The target is a putative pterin-4-alpha-carbinolamine dehydratase from Flavobacteriaceae, possibly just one domain of the protein. Its binding site spans a helix, a short loop and the neighboring beta strands. The binder is a nanobody that reaches this site with its loops CDR1, CDR2 and CDR3.

Target sequence: MTKLDHAQIENLLQELDGWTYANGSIQKSFIFKDFKEAFSIMTRIAFEAEQQNHHPNWENVYNQLTIKLNTHDVGGITQNDFDLATAIEDITSKG

Starting nanobody: QVQLVESGGGLVQPGGSLRLSCAASGSDFSLHIYGWYRQAPGKQRELVAHITVGGKTNYADSVKGRFTISRDNAKNTVYLQMNSLKPEDTAVYYCNEIENFYVVGGKLVPPPGGSWGQGTQVTVSS

In silico complex, binder last:
Amino acid sequence: MTKLDHAQIENLLQELDGWTYANGSIQKSFIFKDFKEAFSIMTRIAFEAEQQNHHPNWENVYNQLTIKLNTHDVGGITQNDFDLATAIEDITSKG
Amino acid sequence: QVQLVESGGGLVQPGGSLRLSCAASGSDFSLHIYGWYRQAPGKQRELVAHITVGGKTNYADSVKGRFTISRDNAKNTVYLQMNSLKPEDTAVYYCNEIENFYVVGGKLVPPPGGSWGQGTQVTVSS
């Protein structure tokens, strides 16, 4: 599992709408209709994270979800973070 | 965190144009989403436009078709081209990174507490 450099992260972020880099993580905030929708989406993300064996650092307050991804073992961002971010986008865009 | 300095404001007649610049310091400019905000006296600061890492743009309805946000990663600069200016565009304009959107009353609000620069004043008056 290989830590990505700045140029690699930049190129991959260009393919993800609304994701940004901050403090060693890639992150995005989501706003849902209500708590039930946020929790339902989080549950779907949880199943995907377990399938990929890669898990988010996230916070939920009512209908707001902030997801931060990094790979602790390498102290940075890897392709695993982007693979999960892509799956999260698929889950959230299909409602 | 990137340090951001706004410039390019001024006094202009209705129908005029201005180009605002937001100069950034720091090594991570190309990895962030940036927005232009404005605040008229007695009003809340509002997001006017934003641009993603991939260069996709979004605009408030009140400025769509008149304002264009762009970025130049080589110069660490975000721009706001403002055309067809109206008196209601009069405000202090600020740029900022968009890391987290906090919704209050249906509007995107940046974190409180002083990540903002001094801004640049735009005054549209005949």
């Amino acid at each position: 599992m290989t830590k990505l450099d700045h140029a690699q992260i930049e190129n991959l972020l260009q393919e993800l709408d609304g994701w940004t880099y901050a403090n060693g993580s890639i992150q995005k905030s989501f706003i849902f209709k209500d708590f039930k929708e946020a929790f339902s989406i989080m549950t779907r993300i949880a199943f995907e994270a377990e399938q990929q064996n890669h898990h988010p650092n996230w916070e939920n307050v009512y209908n707001q979800l902030t997801i931060k991804l990094n790979t602790h073992d390498v102290g940075g961002i890897t392709q695993n973070d982007f693979d999960l971010a892509t799956a999260i986008e698929d889950i959230t865009s299909k409602g | 965190q990137v340090q951001l300095v706004e410039s390019g404001g001024g006094l202009v007649q209705p129908g005029g144009s201005l180009r605002l610049s937001c100069a950034a310091s720091g090594s991570d400019f190309s990895l962030h989403i940036y927005g232009w905000y404005r605040q008229a006296p007695g009003k809340q600061r509002e997001l006017v436009a934003h641009i993603t890492v991939g260069g996709k743009t979004n605009y408030a309805d009140s400025v769509k078709g008149r304002f264009t946000i762009s970025r130049d990663n080589a110069k660490n600069t975000v721009y706001l081209q403002m055309n067809s200016l109206k008196p209601e565009d009069t405000a202090v304009y600020y740029c900022n990174e968009i890391e987290n959107f906090y919704v209050v009353g249906g509007k995107l609000v940046p974190p409180p507490g002083g990540s903002w620069g001094q801004g640049t004043q735009v005054t549209v008056s005949s």

Residues are numbered sequentially along each chain, without an antibody numbering scheme. All structures and binding effects here come from computation, not experiment. Each mutant is compared with the parent, meaning the best design so far, and every mutation is in the binder.

## Mutant 1

What does F101→S in CDR3 do?

Prediction: It is computed to be favorable. F101 only grazes target S29, whereas serine hydrogen-bonds to the backbone of target G18. A small polar group probably suits this exposed backbone better than a bulky ring that makes little contact. This mutant becomes the parent.

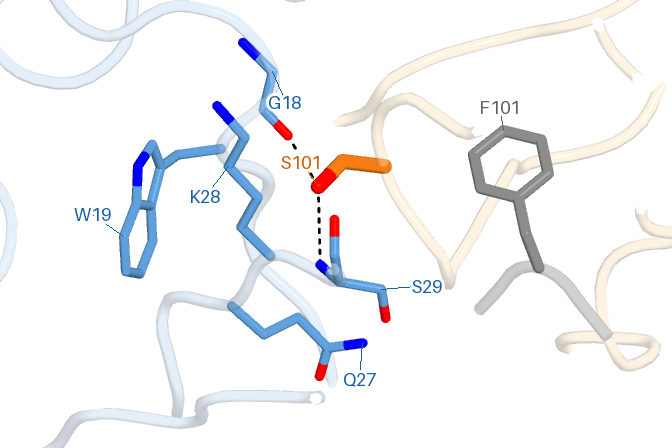
F101→S beside target G18, Q27 and S29, with the old side chain gray, the new one orange and target residues blue. Only one of the repeated predictions is pictured each time, with dashes for its possible hydrogen bonds; the text follows the consensus of the predictions, so the two can differ.

## Mutant 2

How does P111→I, later in CDR3, fare?

Prediction: It is superior by the score. Neither residue makes steady contact with the target, but binder N100 now packs against target Q27, and binder Y102 against target S29 and I31. Removing proline's backbone constraint may let the loop settle more closely. I111 is carried forward.

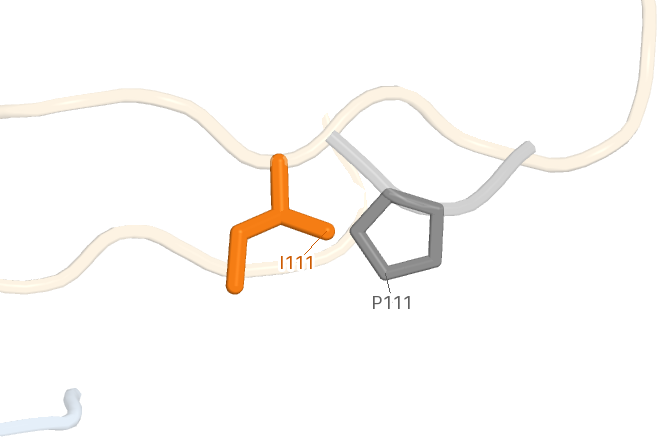
P111→I, with no target residue near enough to be drawn.

## Mutant 3

What follows from pairing Y102→I with V103→M in CDR3?

Prediction: The pair is predicted to boost binding. I102 keeps tyrosine's contacts with target S29 and I31 and adds F30. M103 retains valine's packing on target F30 and its backbone hydrogen bonds to target S29 and I31, while also reaching K28. Binder S101 gains packing on target G18.

Nonpolar side chains seem to fit well along this strand, though neither mutation can be credited alone. Both join the parent.

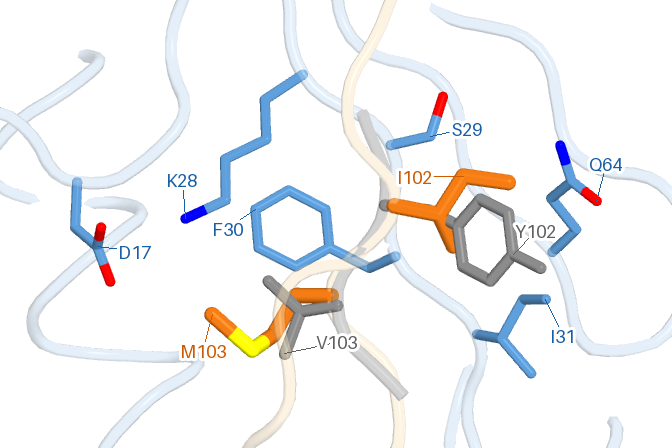
Y102→I and V103→M near target K28, S29, F30 and I31.

## Mutant 4

What is the effect of L31→Y in CDR1?

Prediction: It is computed to be unfavorable. Leucine packs against target H6, I9, E10, L13 and Y21, while its backbone hydrogen-bonds to target T20 and Y21. Tyrosine keeps the packing and bonds to the backbone of target H6, but loses leucine's backbone bonds. The larger ring may hold the loop away from the strand. L31 stays.

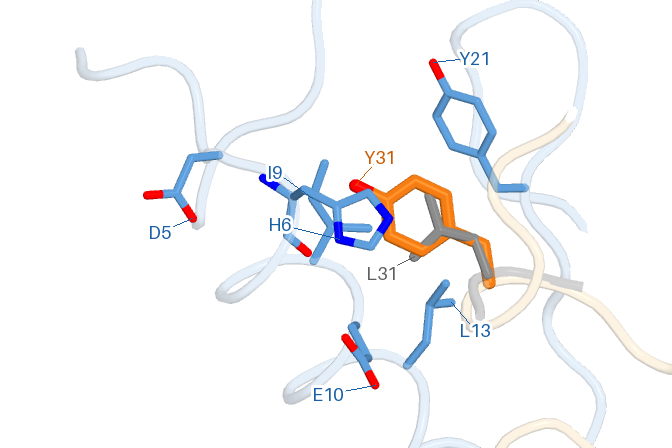
L31→Y among target H6, I9, E10, L13 and Y21.

## Mutant 5

How do L31→V in CDR1 and S101→E in CDR3 perform together?

Prediction: This mutant is inferior by the score. The shorter valine loses target L13 and the backbone bonds to target T20 and Y21. E101 keeps its backbone pairing with target S29 but lacks serine's bond to target G18. Nearby contacts shuffle, with binder D28 replacing S30 as the hydrogen-bond partner of target H6. Either mutation could be responsible, and neither is kept.

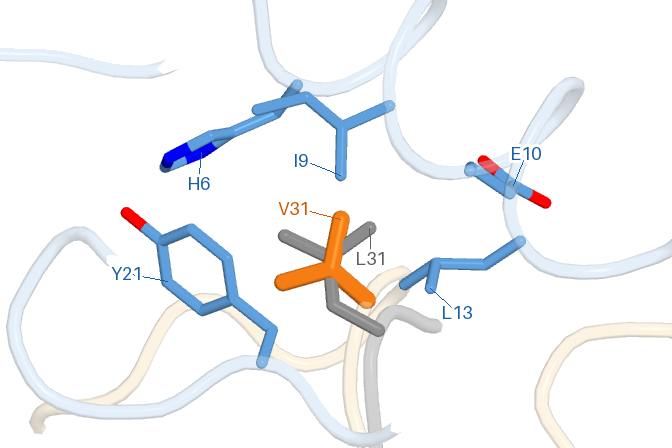
L31→V beside target H6, I9, E10, L13 and Y21.

## Mutant 6

What happens with V53→M in CDR2?

Prediction: It is predicted to diminish binding sharply. Valine rests on target L13 and Q14 in the helix, while methionine retains only L13. Binder S30 also loses its hydrogen bonds to target H6 and E10 and its packing on E10. The longer side chain may disturb how CDR1 sits against the helix. V53 remains.

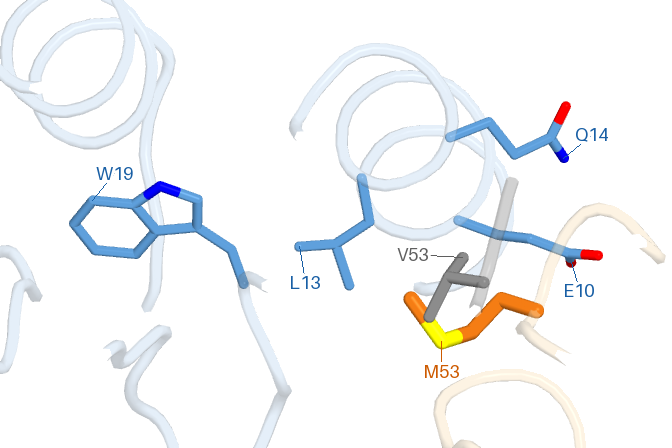
V53→M near target E10, L13 and Q14.

## Mutant 7

What comes of D28→V in CDR1 with E99→S in CDR3?

Prediction: The pair is computed to be roughly neutral. Valine packs on target H6 as aspartate does. S99 loses the backbone bond to target Q27, but binder N100 gains a hydrogen bond there, perhaps compensating. The contacts of binder S30 with target H6 and binder V53 with target Q14 also lapse, at little net cost. The parent is unchanged.

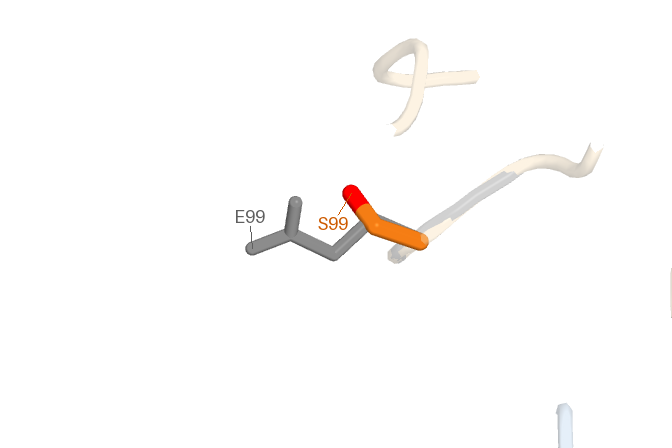
E99→S, with no target residue close enough to appear.

## Mutant 8

How does L31→W in CDR1 combine with I102→H in CDR3?

Prediction: The combination is far inferior by the score. The mutant cannot be placed reliably on the target, so its contacts are unknown. Tryptophan may crowd leucine's niche between helix and strand, and polar histidine may suit target F30 and I31 poorly, but these effects cannot be separated. Both are discarded.

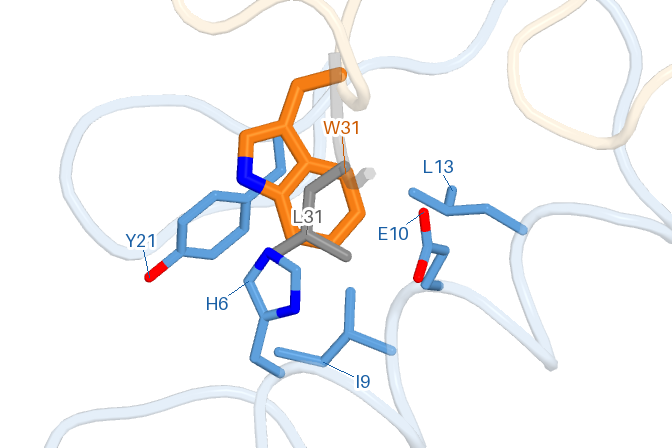
L31→W near target H6, I9, E10, L13 and Y21.

## Mutant 9

What does N58→D in CDR2 do?

Prediction: Computed binding is about the same. Neither residue touches the target consistently, which probably explains why the added negative charge matters so little. The parent keeps N58.

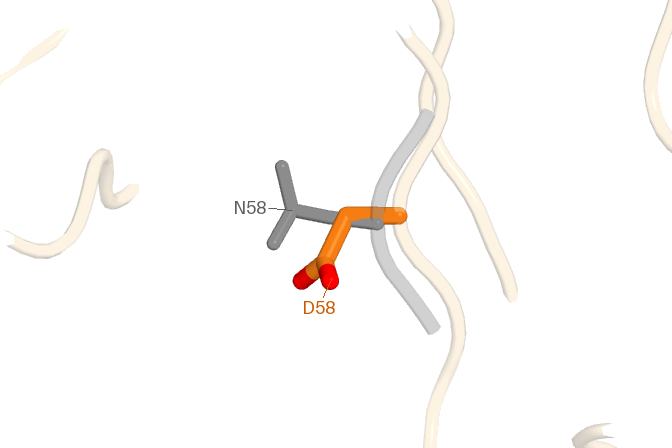
N58→D, with no target residue within drawing range.

## Mutant 10

What results from I33→V in CDR1 plus G105→N in CDR3?

Prediction: The mutant is about level with the parent by the score. Isoleucine packs on target G18 and T20, while valine only brushes T20. N105 gives up glycine's faint contact with target I31. Binder L31 loses target L13 and its backbone bonds to T20 and Y21, while binder E99 gains a backbone bond to target T20.

The contacts do not explain why these losses cost so little, a warning against judging a design by any single bond. Neither mutation is adopted.

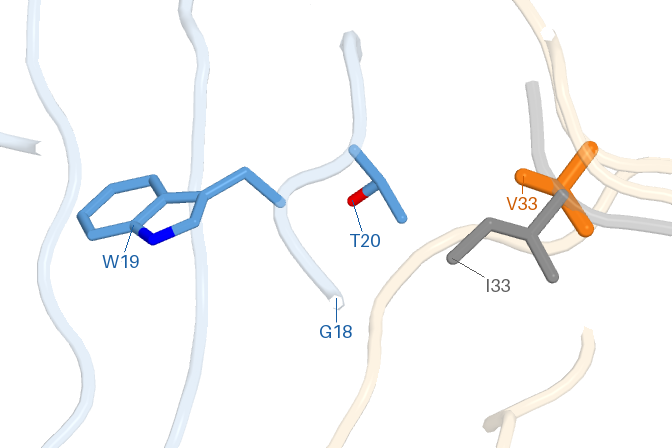
I33→V beside target G18, W19 and T20.

## Mutant 11

How do S30→E in CDR1 and N100→T in CDR3 fare?

Prediction: Together they are predicted to diminish binding. Serine hydrogen-bonds to target H6 and E10, whereas glutamate loses those bonds and brings its negative charge close to E10. T100 makes only glancing contacts, without asparagine's packing on target Q27 or its bond to target S29. Charge repulsion and lost polar contacts may both contribute. The parent stands.

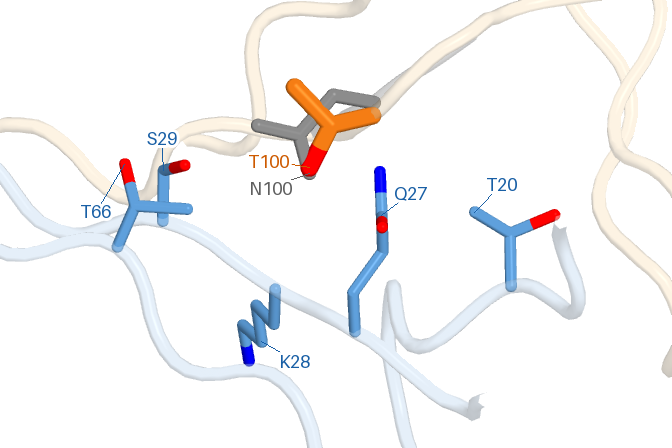
N100→T near target T20, Q27, K28 and S29.

## Mutant 12

What is the effect of N100→S with S101→A in CDR3?

Prediction: The pair is computed to be strongly unfavorable, and no dependable bound arrangement emerges. In the parent, N100 hydrogen-bonds to target S29 and S101 to target G18. Serine may be too short to replace asparagine, and alanine has no hydroxyl, so the loop plausibly loses both anchors. Neither mutation is retained.

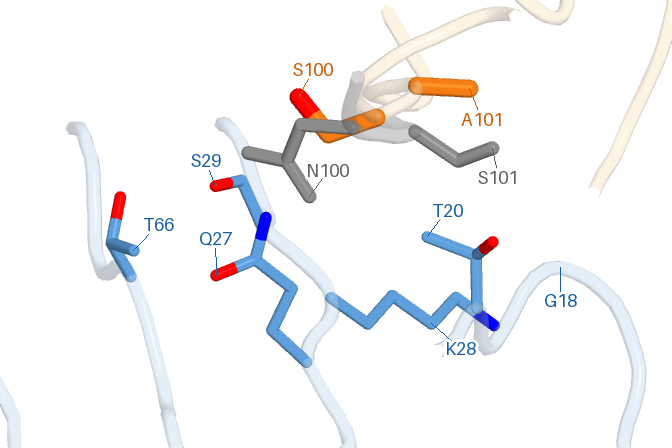
N100→S and S101→A, overlaid on the parent's pose near target G18, Q27 and S29.

## Mutant 13

What happens with L108→F in CDR3?

Prediction: It is much inferior by the score. Both side chains pack on target G18, and the only contact lost is the backbone bond from binder L31 to target T20. The rigid ring may fit less well, but the contacts do not account for so large a drop. L108 stays.

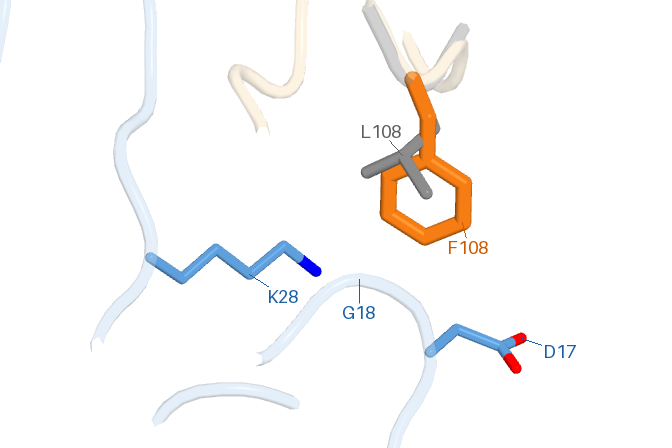
L108→F beside target D17, G18 and K28.

## Mutant 14

What does N100→A in CDR3 do on its own?

Prediction: It is predicted to diminish binding greatly. Alanine cannot form asparagine's side-chain bond to target S29 and scarcely reaches target Q27. Binder L31 also loses its backbone bond to target T20. This single mutation suggests that the amide's reach and polarity matter, consistent with the threonine and serine mutants. N100 is kept.

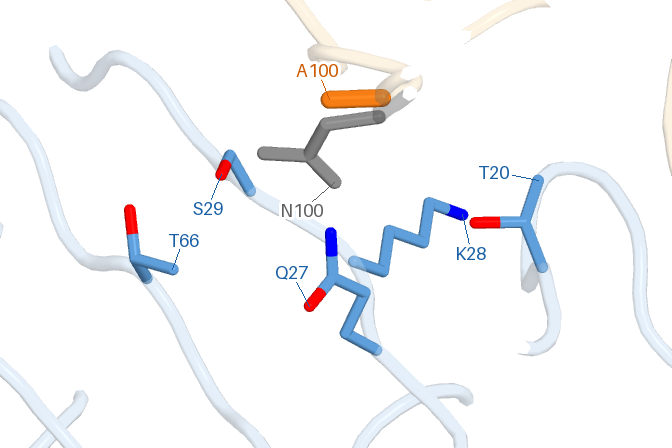
N100→A near target T20, Q27 and S29.

## Mutant 15

How does I102→R in CDR3 perform?

Prediction: It is computed to be highly unfavorable, and the binder's position on the target becomes uncertain. Isoleucine lies against target S29, F30 and I31, a largely nonpolar stretch that probably accommodates a long, charged side chain poorly. The parent retains I102.

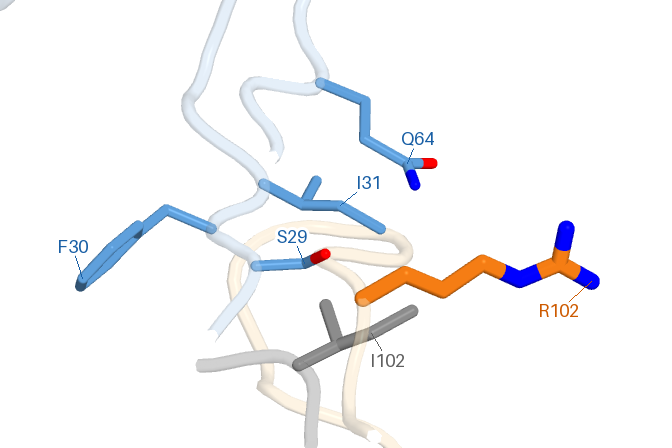
I102→R, overlaid on the parent's pose near target S29, F30, I31 and Q64.

## Mutant 16

What follows from S101→W with I102→F in CDR3?

Prediction: This mutant is inferior by the score. W101 still packs on target G18 and pairs with the backbone of target S29, but lacks serine's bond to G18. F102 trades target F30 for Q64. Binder L31 loses target L13 and its backbone bonds, despite new contacts from binder V53, E99 and N100. The added bulk may shift the binder, though neither ring can be singled out. Both are dropped.

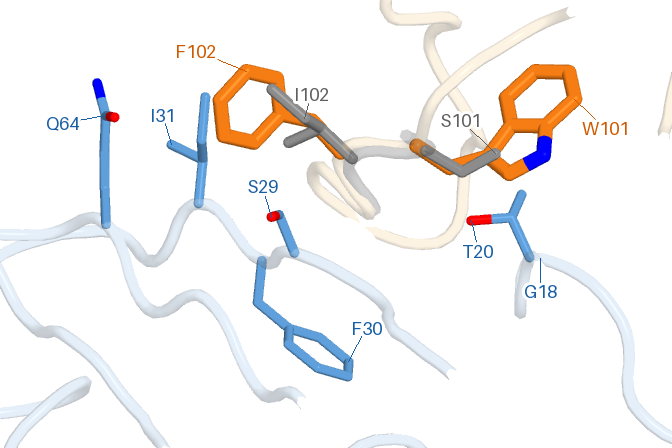
S101→W and I102→F near target G18, S29, F30, I31 and Q64.

## The resulting design

The best design is mutant 3, carrying F101→S, Y102→I, V103→M and P111→I. It is far superior to the starting nanobody by the score, and its interface is modelled with confidence.

Final nanobody: QVQLVESGGGLVQPGGSLRLSCAASGSDFSLHIYGWYRQAPGKQRELVAHITVGGKTNYADSVKGRFTISRDNAKNTVYLQMNSLKPEDTAVYYCNEIENSIMVGGKLVPIPGGSWGQGTQVTVSS

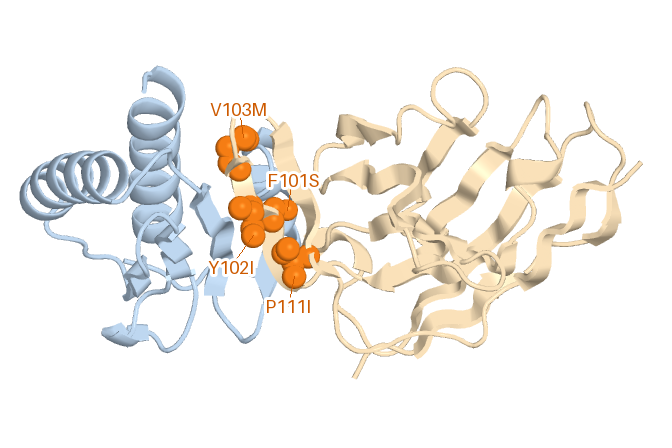
The whole final complex, with the target pale blue, the binder pale orange and side chains that differ from the start as orange spheres.

## What the target wants

Along the target strand from Q27 to I31, the predictions favor a CDR3 that pairs backbone to backbone and adds well-fitted side chains. That means asparagine at binder 100 to bond with target S29, serine at 101 to bond with target G18, and the nonpolar pair I102 and M103 against target F30 and its neighbors. Isoleucine is preferred to proline at binder 111, apparently through loop shape.

At the target helix, they favor medium or small aliphatic groups: leucine at binder 31, between target I9, L13 and Y21, and valine at binder 53, against target L13 and Q14. Neutral, polar S30 on the binder suits target H6 and E10. At the target loop, binder L108 covers G18, and binder K56 forms a salt bridge with D17, though that lysine is never varied.

The predictions argue against tyrosine at binder 31, methionine at 53, alanine at 100, arginine at 102 and phenylalanine at 108. More tentatively, because the evidence comes from paired mutations, they also disfavor a negative charge beside target E10 and a large side chain at binder 101. The changes tried at binder 28, 33, 58, 99 and 105 appear tolerated but bring no computed gain.